# Fitting an antibody to the face of a copper-binding helix bundle

Helices offer an antibody a ridged surface whose chemistry changes from turn to turn. On this target, a four-helix bundle copper-binding protein from Bacteroidota, small and greasy side chains lie among glutamates, arginines and histidines. A binder must cover the nonpolar patches without leaving buried charges unpartnered.

Target sequence: MKNEATEKAILACLSCMRACNWCASECIRMANADHVGCVEKCLDCAAICTMCAEFLSRDSSFGKPVMVLCAEICTACAEECEKHAHHHEHCRICAEACRACAEACRA

Starting antibody Fv: VH: QVQLQESGAELVRPGASVKLSCKASGYTFTDYITNWVKQRPGQGLEWIGNIGFSDGETNYNQKFKDKATLTVDKSSNTAYIQLSSPTSEDSAVYYCTRRKGPHEYWGQGTTLTVSA VL: DIQLTQSPALMSASPGEKVTMTCSASSSVVFMYWYQQKPRSSPKPWIYLTLILNSGVPARFSGSGSGTSYSLTISSMEAEDAATYYCQQRDNPPQTFGGGTKLELK

Here is the predicted structure of the unmutated complex.
């Protein structure tokens, strides 16, 4: 397997993918227009985290460019989710996962 | 570098309201959430509730809704828990914790003893 | 309230042994969090989001699980790992903790 930094990035991406899909689903069920931005960001974040975990797991030569994009998308998602984090557990946990993933991808 | 400094040990009589504090230093941000956790000797951990530092909004564990009141003072970067009408069952160590993203910090704990 | 049941309540391990402890939830949760606590110290965040080691946590630790069944594993016990470990769920208010697993050095 990879060095510890790469392992942490893979695990952070997997957790972030789960958290973002959960958050998007909960926001959709709330049917509140104020959360549309959160849904959009979470769906984008889940997609990039999935791809990032796949590329890193294979030592793809494109792993580094994908990590850069993943960190950017995760940061944007975290900022959006943080607007709702105090009132909604799924937003709070999703923001936590996105921040952890962005941090791991920039390492 | 982030530190949560809790107030010192307290010895109070039953019924005498008590207020414990938790001051953050070494880092300043306004969007964190402070949680309070109770631990009795030889027992596990119980979540009391939390409070948003920027908006003062609270969420309480139903068990503590009539016991604990959570507040914040933005100017001193301090969170408080006030315990009403303490009994011997309130004797415990009280922890404050704060989170921002993947980073979670715990205070050292405040021992509260409610005497007869 | 989601009840978290940790097993075993008490266990011992010799240096080098693999250690596994479990946390069972009364209903499904999305993520589990783990804390290490030593005597006279506050709990330390140890594993978050089920899988991710907190900063400073040795690589011999790992977390796993989903739904109602979660585990903390130490691949090779070291003396400094003797402590009480607590699991926590946060996604269904009120947040709740397990009763703890005390791990002792043989």
């Amino acid at each position: 397997m990879k060095n510890e930094a790469t392992e942490k990035a893979i695990l952070a991406c997997l957790s972030c993918m789960r958290a973002c899909n959960w958050c998007a689903s909960e926001c959709i069920r709330m049917a509140n227009a104020d959360h549309v931005g959160c849904v959009e960001k979470c769906l984008d974040c889940a997609a990039i985290c999935t791809m990032c975990a796949e590329f890193l797991s294979r030592d793809s030569s494109f792993g580094k460019p994908v990590m850069v994009l993943c960190a950017e998308i995760c940061t944007a998602c975290a900022e959006e989710c943080e607007k709702h984090a105090h009132h909604h557990e799924h937003c709070r946990i999703c923001a936590e996962a996105c921040r952890a993933c962005a941090e791991a991808c920039r390492a | 570098q982030v530190q949560l400094q809790e107030s010192g040990a307290e010895l109070v009589r039953p019924g005498a309201s008590v207020k414990l504090s938790c001051k953050a230093s070494g880092y300043t941000f306004t969007d964190y959430i402070t949680n309070w956790v109770k631990q009795r000797p030889g027992q596990g951990l119980e979540w009391i509730g939390n409070i948003g530092f920027s908006d003062g909004e609270t969420n309480y564990n139903q068990k503590f809704k009539d016991k604990a009141t959570l507040t914040v003072d933005k100017s001193s970067n301090t969170a408080y828990i006030q315990l009403s009408s303490p009994t011997s069952e309130d004797s415990a160590v009280y922890y404050c914790t704060r989170r921002k993203g993947p980073h979670e910090y715990w205070g050292q704990g405040t021992t509260l003893t409610v005497s007869a | 309230d989601i009840q978290l049941t940790q097993s075993p309540a008490l266990m011992s391990a010799s240096p080098g042994e693999k250690v596994t402890m479990t946390c069972s939830a009364s209903s499904s949760v999305v993520f589990m969090y783990w804390y290490q606590q030593k005597p006279r110290s506050s709990p330390k965040p140890w594993i978050y989001l089920t899988l991710i080691l907190n900063s400073g946590v040795p690589a011999r630790f790992s977390g796993s699980g989903s739904g109602t069944s979660y585990s903390l594993t130490i691949s090779s016990m070291e003396a400094e790992d003797a402590a009480t470990y607590y699991c926590q769920q946060r996604d269904n208010p009120p947040q709740t903790f397990g009763g703890g697993t005390k791990l002792e050095l043989k």

All structures and binding outcomes here are a model's predictions, plausible estimates that have not been measured. Binder residues are marked HC (heavy chain) or LC (light chain), each numbered sequentially, and unmarked residues belong to the target. Each variant is built on and compared with the baseline, the best design so far.

## Variant 1

What does HC D55T + HC P102G do? Predicted affinity falls sharply, and the model cannot place the antibody reliably. In the baseline, HC Asp55 only grazes His86 and His87, while HC Pro102 in CDR-H3 rests on Arg99 and Ala100. Glycine may sacrifice both that packing and loop rigidity.

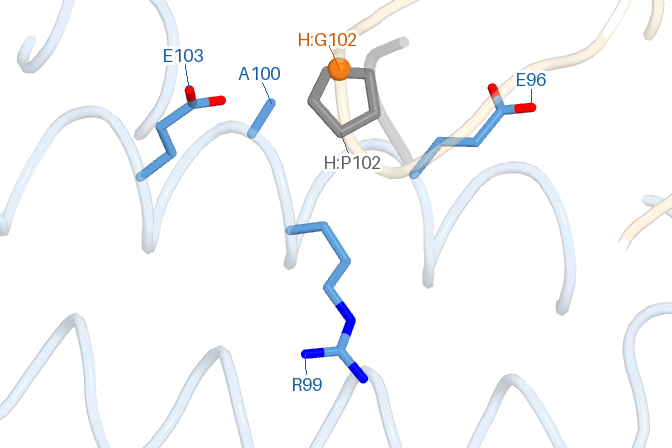
HC P102G near target Glu96, Arg99, Ala100 and Glu103, with the old side chain gray, the new orange and the target blue. Here and below, any dashes link polar atoms that lie close in one sampled model; the discussion ignores those that don't recur across predictions.

## Variant 2

How does HC P102L + LC Y48F fare? The calculation strongly disfavors it and finds no dependable pose. Both original residues touch Ala100. Leucine frees the backbone that proline constrains, and phenylalanine removes a framework hydroxyl, but either could be responsible.

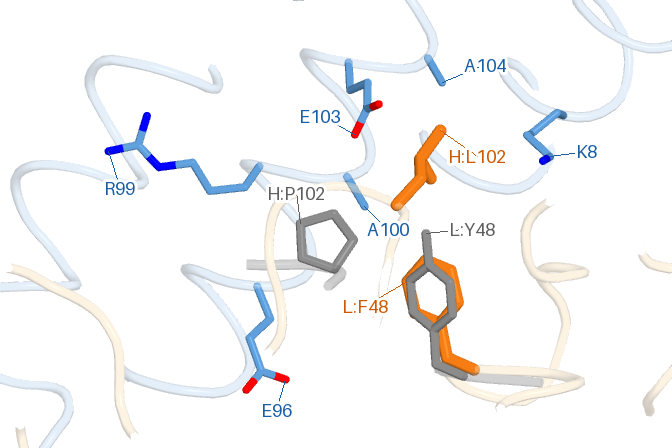
HC P102L + LC Y48F near target Glu96, Arg99, Ala100 and Glu103.

## Variant 3

What follows from HC D55N + LC L49E? By the model, binding becomes much less likely, with the pose uncertain. LC Leu49 in CDR-L2 lies against Ser15 and Ala97, and its backbone hydrogen-bonds to Ser15. A carboxylate would plausibly suit this snug spot poorly, especially near Glu96.

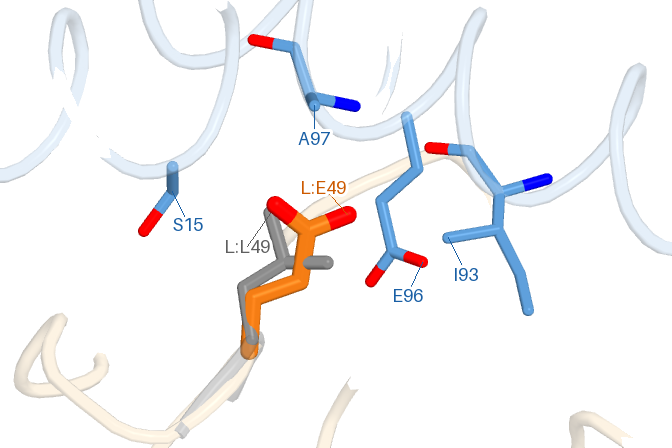
LC L49E overlaid on the baseline pose, near target Ser15, Ile93, Glu96 and Ala97.

## Variant 4

And HC H103L + LC F31L? A far weaker binder is expected, with no trustworthy placement. Leucine cannot reproduce the hydrogen bond from HC His103 to Glu103. It also lacks the broad ring that LC Phe31 in CDR-L1 lays across Ser15, Arg18, Ala19 and Ile93.

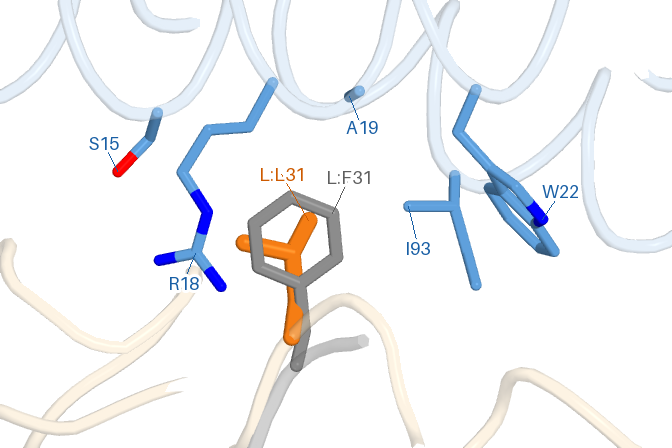
LC F31L near target Ser15, Arg18, Ala19, Trp22 and Ile93.

## Variant 5

What is the effect of HC G101N + LC L49F? Predicted affinity drops steeply, and the docking is again uncertain. HC Gly101 only skims Glu96 and Arg99, while LC Leu49 sits against Ser15 and Ala97. Both replacements add bulk, so crowding is one possible cause.

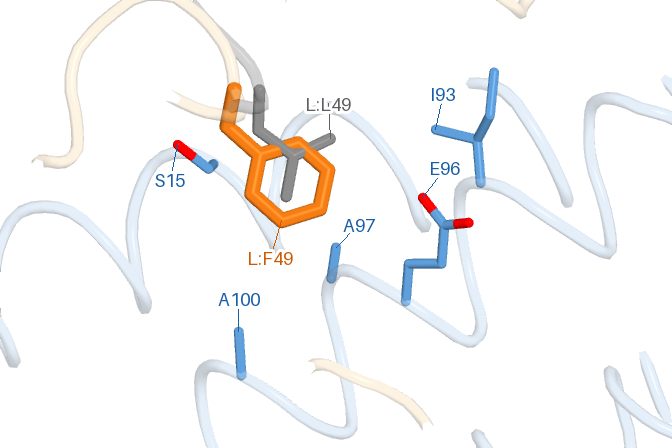
LC L49F near target Ser15, Ile93, Glu96 and Ala97.

## Variant 6

How does LC V30Y + LC L51V compare? The calculation favors it, so it becomes the baseline. LC Tyr30 keeps valine's backbone hydrogen bond to Arg18 and its contact with Trp22, now offering an aromatic ring. LC Val51 settles against Leu11, which leucine only brushed. Better nonpolar fit may outweigh the loss of LC Leu49's hydrogen bond to Ser15.

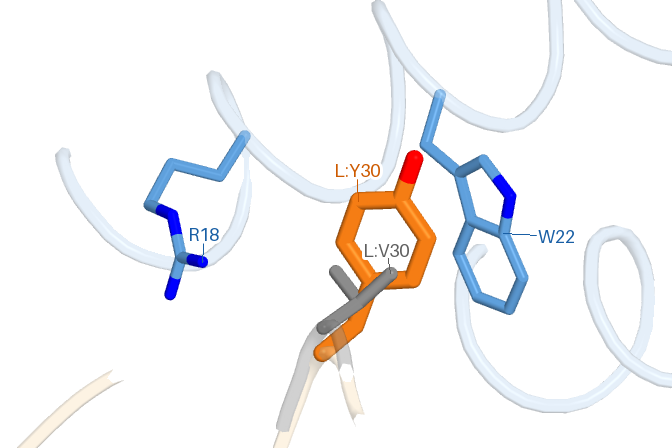
LC V30Y beside target Arg18 and Trp22.

## Variant 7

What does HC I33D + HC E57D bring? A stronger binder is expected, and both replacements carry forward. Where isoleucine simply touched His86, HC Asp33 in CDR-H1 hydrogen-bonds to it and forms a salt bridge with Arg92. HC Asp57 in CDR-H2 retains glutamate's contacts with His87 and adds packing and a backbone hydrogen bond to His86. Short acids seem well matched to this histidine-rich patch.

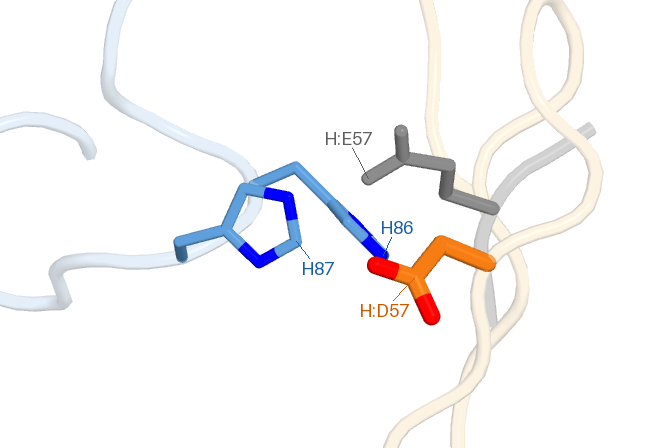
HC E57D beside target His86 and His87.

## Variant 8

What happens with HC G52N + HC H103R? Predicted affinity is about the same, so the baseline stands. HC Asn52 meets His86 more fully than glycine does, and HC Arg103 trades histidine's hydrogen bond and packing with Glu103 for a salt bridge. The cost of stripping water from these polar groups may offset their new contacts.

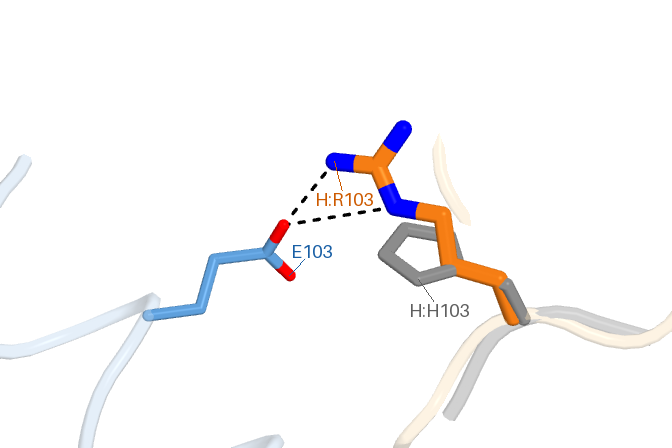
HC H103R beside target Glu103.

## Variant 9

How is HC H103T + LC Y30A judged? It is much less likely to bind, by the model. HC Thr103 loses histidine's hold on Glu103. LC Ala30 keeps the backbone bond to Arg18 but no longer reaches Trp22, and CDR-L2 contacts with Lys8 also vanish. Both side chains appear too short for their partners.

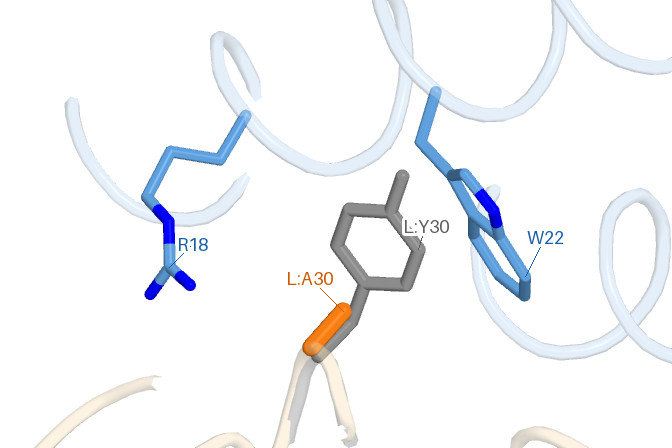
LC Y30A beside target Arg18 and Trp22.

## Variant 10

What comes of LC F31L + LC L49V? The calculation heavily disfavors it and settles on no reliable pose. The original residues together cover Ser15, Arg18, Ala19, Ile93, Glu96 and Ala97. Both replacements remain hydrophobic but are smaller, suggesting that shape matters as well as greasiness.

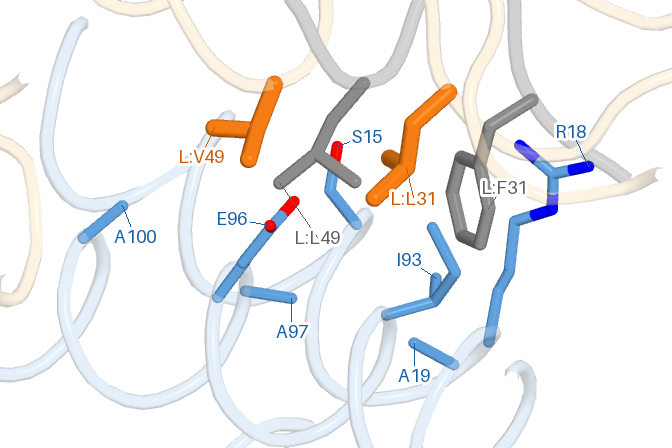
LC F31L + LC L49V near target Ser15, Arg18, Ala19, Ile93 and Ala97.

## Variant 11

What about LC F31V + LC D91Y? Expected binding is far weaker. LC Val31 merely grazes Arg18 and Ile93, leaving most of phenylalanine's footprint uncovered. In CDR-L3, LC Tyr91 gives up aspartate's contact with Trp22 and scarcely reaches Glu89 and Ile93. CDR-L2 loses packing too, so the new ring apparently does not make up for the old one.

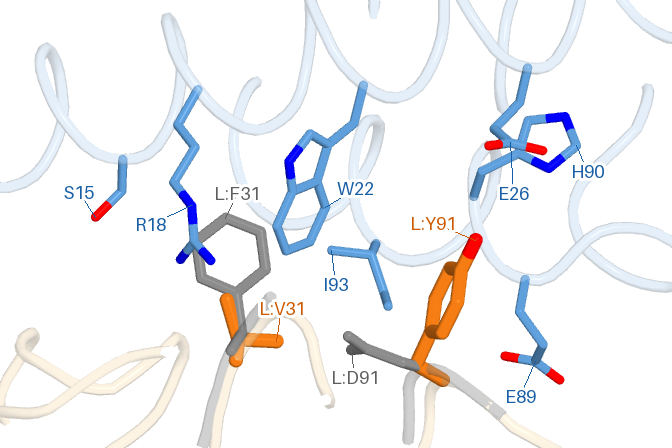
LC F31V + LC D91Y near target Arg18, Trp22, Glu89 and Ile93.

## Variant 12

Where does HC R99K + HC P102H lead? Predicted affinity increases, giving a new baseline. HC Arg99 hovered near the like-charged Arg92, whereas HC Lys99 packs against Glu96 and forms a salt bridge with it. HC His102 keeps proline's contact with Ala100, loses that with Arg99 and gains a hydrogen bond to Glu103. Pairing both glutamates probably helps, and proline is evidently not indispensable.

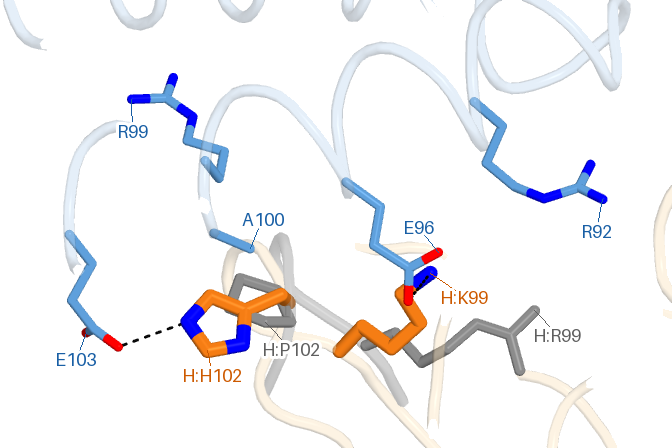
HC R99K + HC P102H near target Arg92, Glu96, Ala100 and Glu103.

## Variant 13

What does HC H103R + LC N54S do? The calculation has no real preference, and the baseline stays. LC position 54 makes no lasting target contact with either residue. HC Arg103 again turns a hydrogen bond to Glu103 into a salt bridge, suggesting that a full charge adds little here.

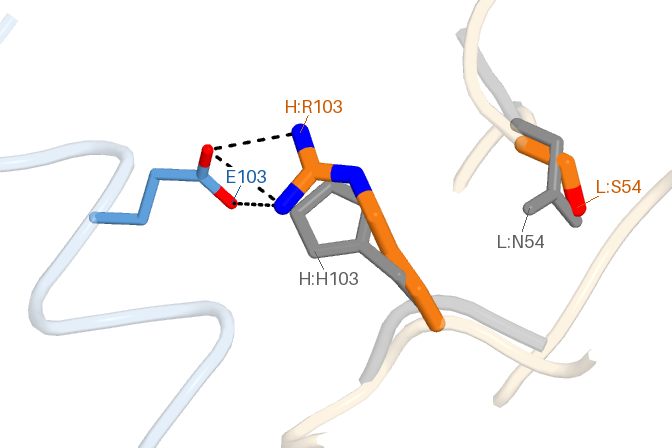
HC H103R beside target Glu103.

## Variant 14

How does LC L49I + LC R90Y perform? Predicted affinity decreases sharply. LC Ile49 keeps leucine's contacts and adds Glu96. LC Tyr90 in CDR-L3 lies against Arg92 and Ile93 but offers Glu96 only a hydrogen bond in place of arginine's salt bridge. HC Asn59 also loses its bond to the His86 backbone. The missing charge is a plausible cause, though isoleucine's shape may contribute.

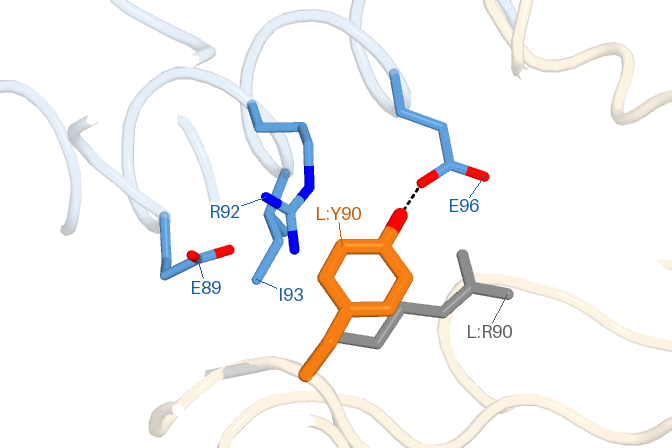
LC R90Y near target Glu89, Arg92, Ile93 and Glu96.

## Variant 15

And LC Y48M + LC L49V? The model makes binding far less likely. LC Met48 touches Glu96 as well as tyrosine's partner Ala100, but LC Val49 exchanges leucine's packing on Ser15 and Ala97 for a backbone bond to Ser15. HC His103 loses its bond to Glu103, and HC Lys99 nears Arg92. The disturbance seems to spread across both chains.

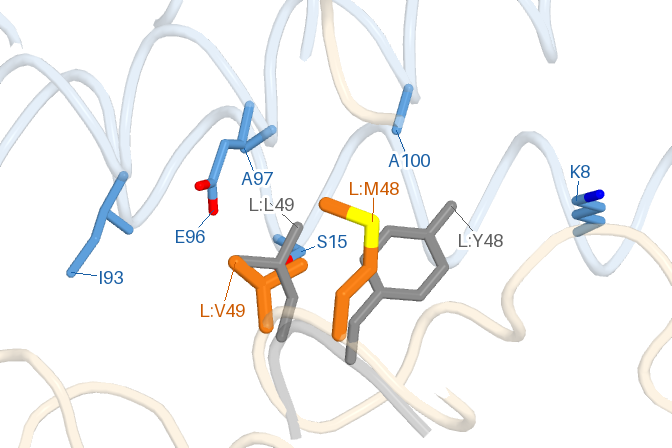
LC Y48M + LC L49V near target Ser15, Glu96, Ala97 and Ala100.

## Variant 16

What results from HC S54D + LC F31Y? A weaker binder is expected. HC position 54 stays clear of the target. LC Tyr31 preserves phenylalanine's packing and adds hydrogen bonds to the backbone of Ser15 and Ala19, while HC Lys99 approaches Arg92. The contacts do not readily explain the decline, though burying a hydroxyl may be costly.

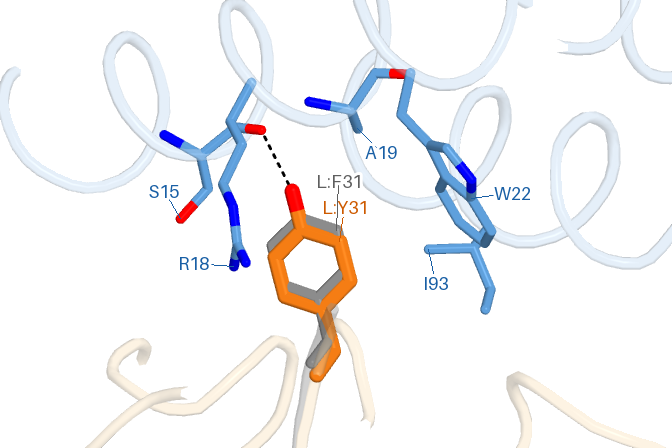
LC F31Y near target Ser15, Arg18, Ala19 and Ile93.

## Variant 17

How does HC N59Y + LC Y48E compare? Predicted affinity hardly moves, and neither replacement is kept. HC Tyr59 exchanges asparagine's hydrogen bonds to His86 for packing on both histidines and a bond to His87. LC Glu48 gives up tyrosine's contact with Ala100 and sits near the like-charged Glu96. Gains and losses may cancel.

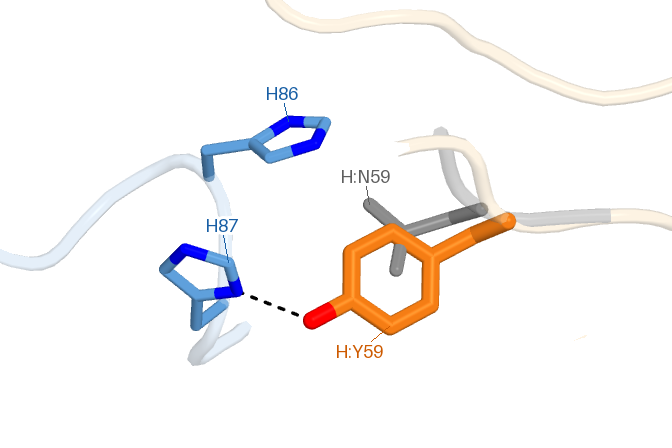
HC N59Y beside target His86 and His87.

## Variant 18

What does HC H103Y + LC I52L change? The calculation favors it, and it becomes the baseline. HC Tyr103 maintains histidine's hydrogen bond to Glu103 and adds packing against it. LC Leu52 keeps isoleucine's contacts with Leu11 and Ala12 but leaves Lys8, while LC Leu49 regains Glu96. A closer fit may explain the gain, though neither replacement is tested alone.

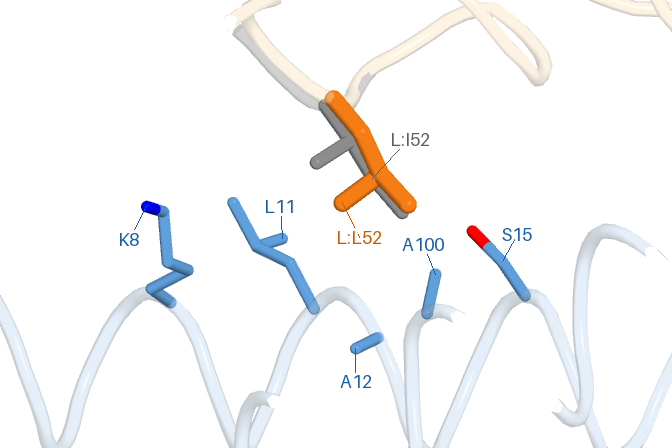
LC I52L near target Lys8, Leu11, Ala12 and Ser15.

## What the target asks of a binder

Variant 18 is the best design overall, with a confidently modelled interface and much higher predicted affinity than the start. It carries HC I33D + HC E57D + HC R99K + HC P102H + HC H103Y and LC V30Y + LC L51V + LC I52L.

Its sequence: VH: QVQLQESGAELVRPGASVKLSCKASGYTFTDYDTNWVKQRPGQGLEWIGNIGFSDGDTNYNQKFKDKATLTVDKSSNTAYIQLSSPTSEDSAVYYCTRKKGHYEYWGQGTTLTVSA VL: DIQLTQSPALMSASPGEKVTMTCSASSSVYFMYWYQQKPRSSPKPWIYLTVLLNSGVPARFSGSGSGTSYSLTISSMEAEDAATYYCQQRDNPPQTFGGGTKLELK

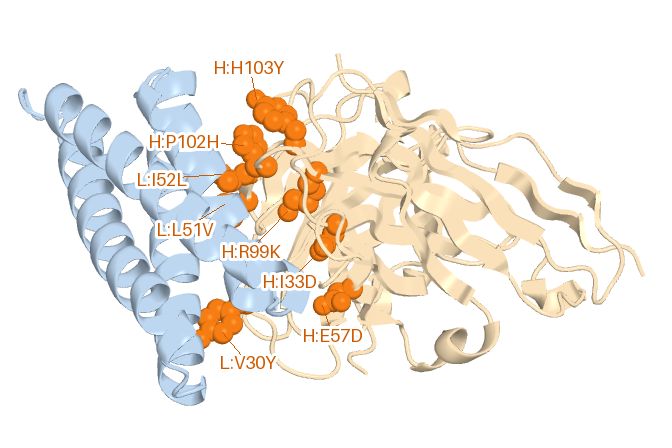
The final complex, with the target pale blue, the binder pale orange and side chains that differ from the start as orange spheres.

Because replacements come in pairs, preferences at single positions remain inferences. Around His86 and His87, the predictions favor short polar side chains: HC Asp33 and HC Asp57, alongside HC Asn59. At Glu96 they favor positive partners, HC Lys99 and LC Arg90, supported by a hydrogen bond from LC Tyr33. At Glu103 they favor hydrogen-bonding rings, HC His102 and HC Tyr103.

Elsewhere they favor closely fitted packing: LC Tyr30 on Trp22, LC Phe31 across Arg18, Ala19 and Ile93, LC Leu49 on Ala97, and LC Leu52 on Leu11 and Ala12. Every variant that replaces LC Phe31 or LC Leu49 is disfavored, even when the replacement looks conservative. The calculations argue against altering those two residues, removing the charge of LC Arg90, or leaving HC position 103 unable to bond with Glu103.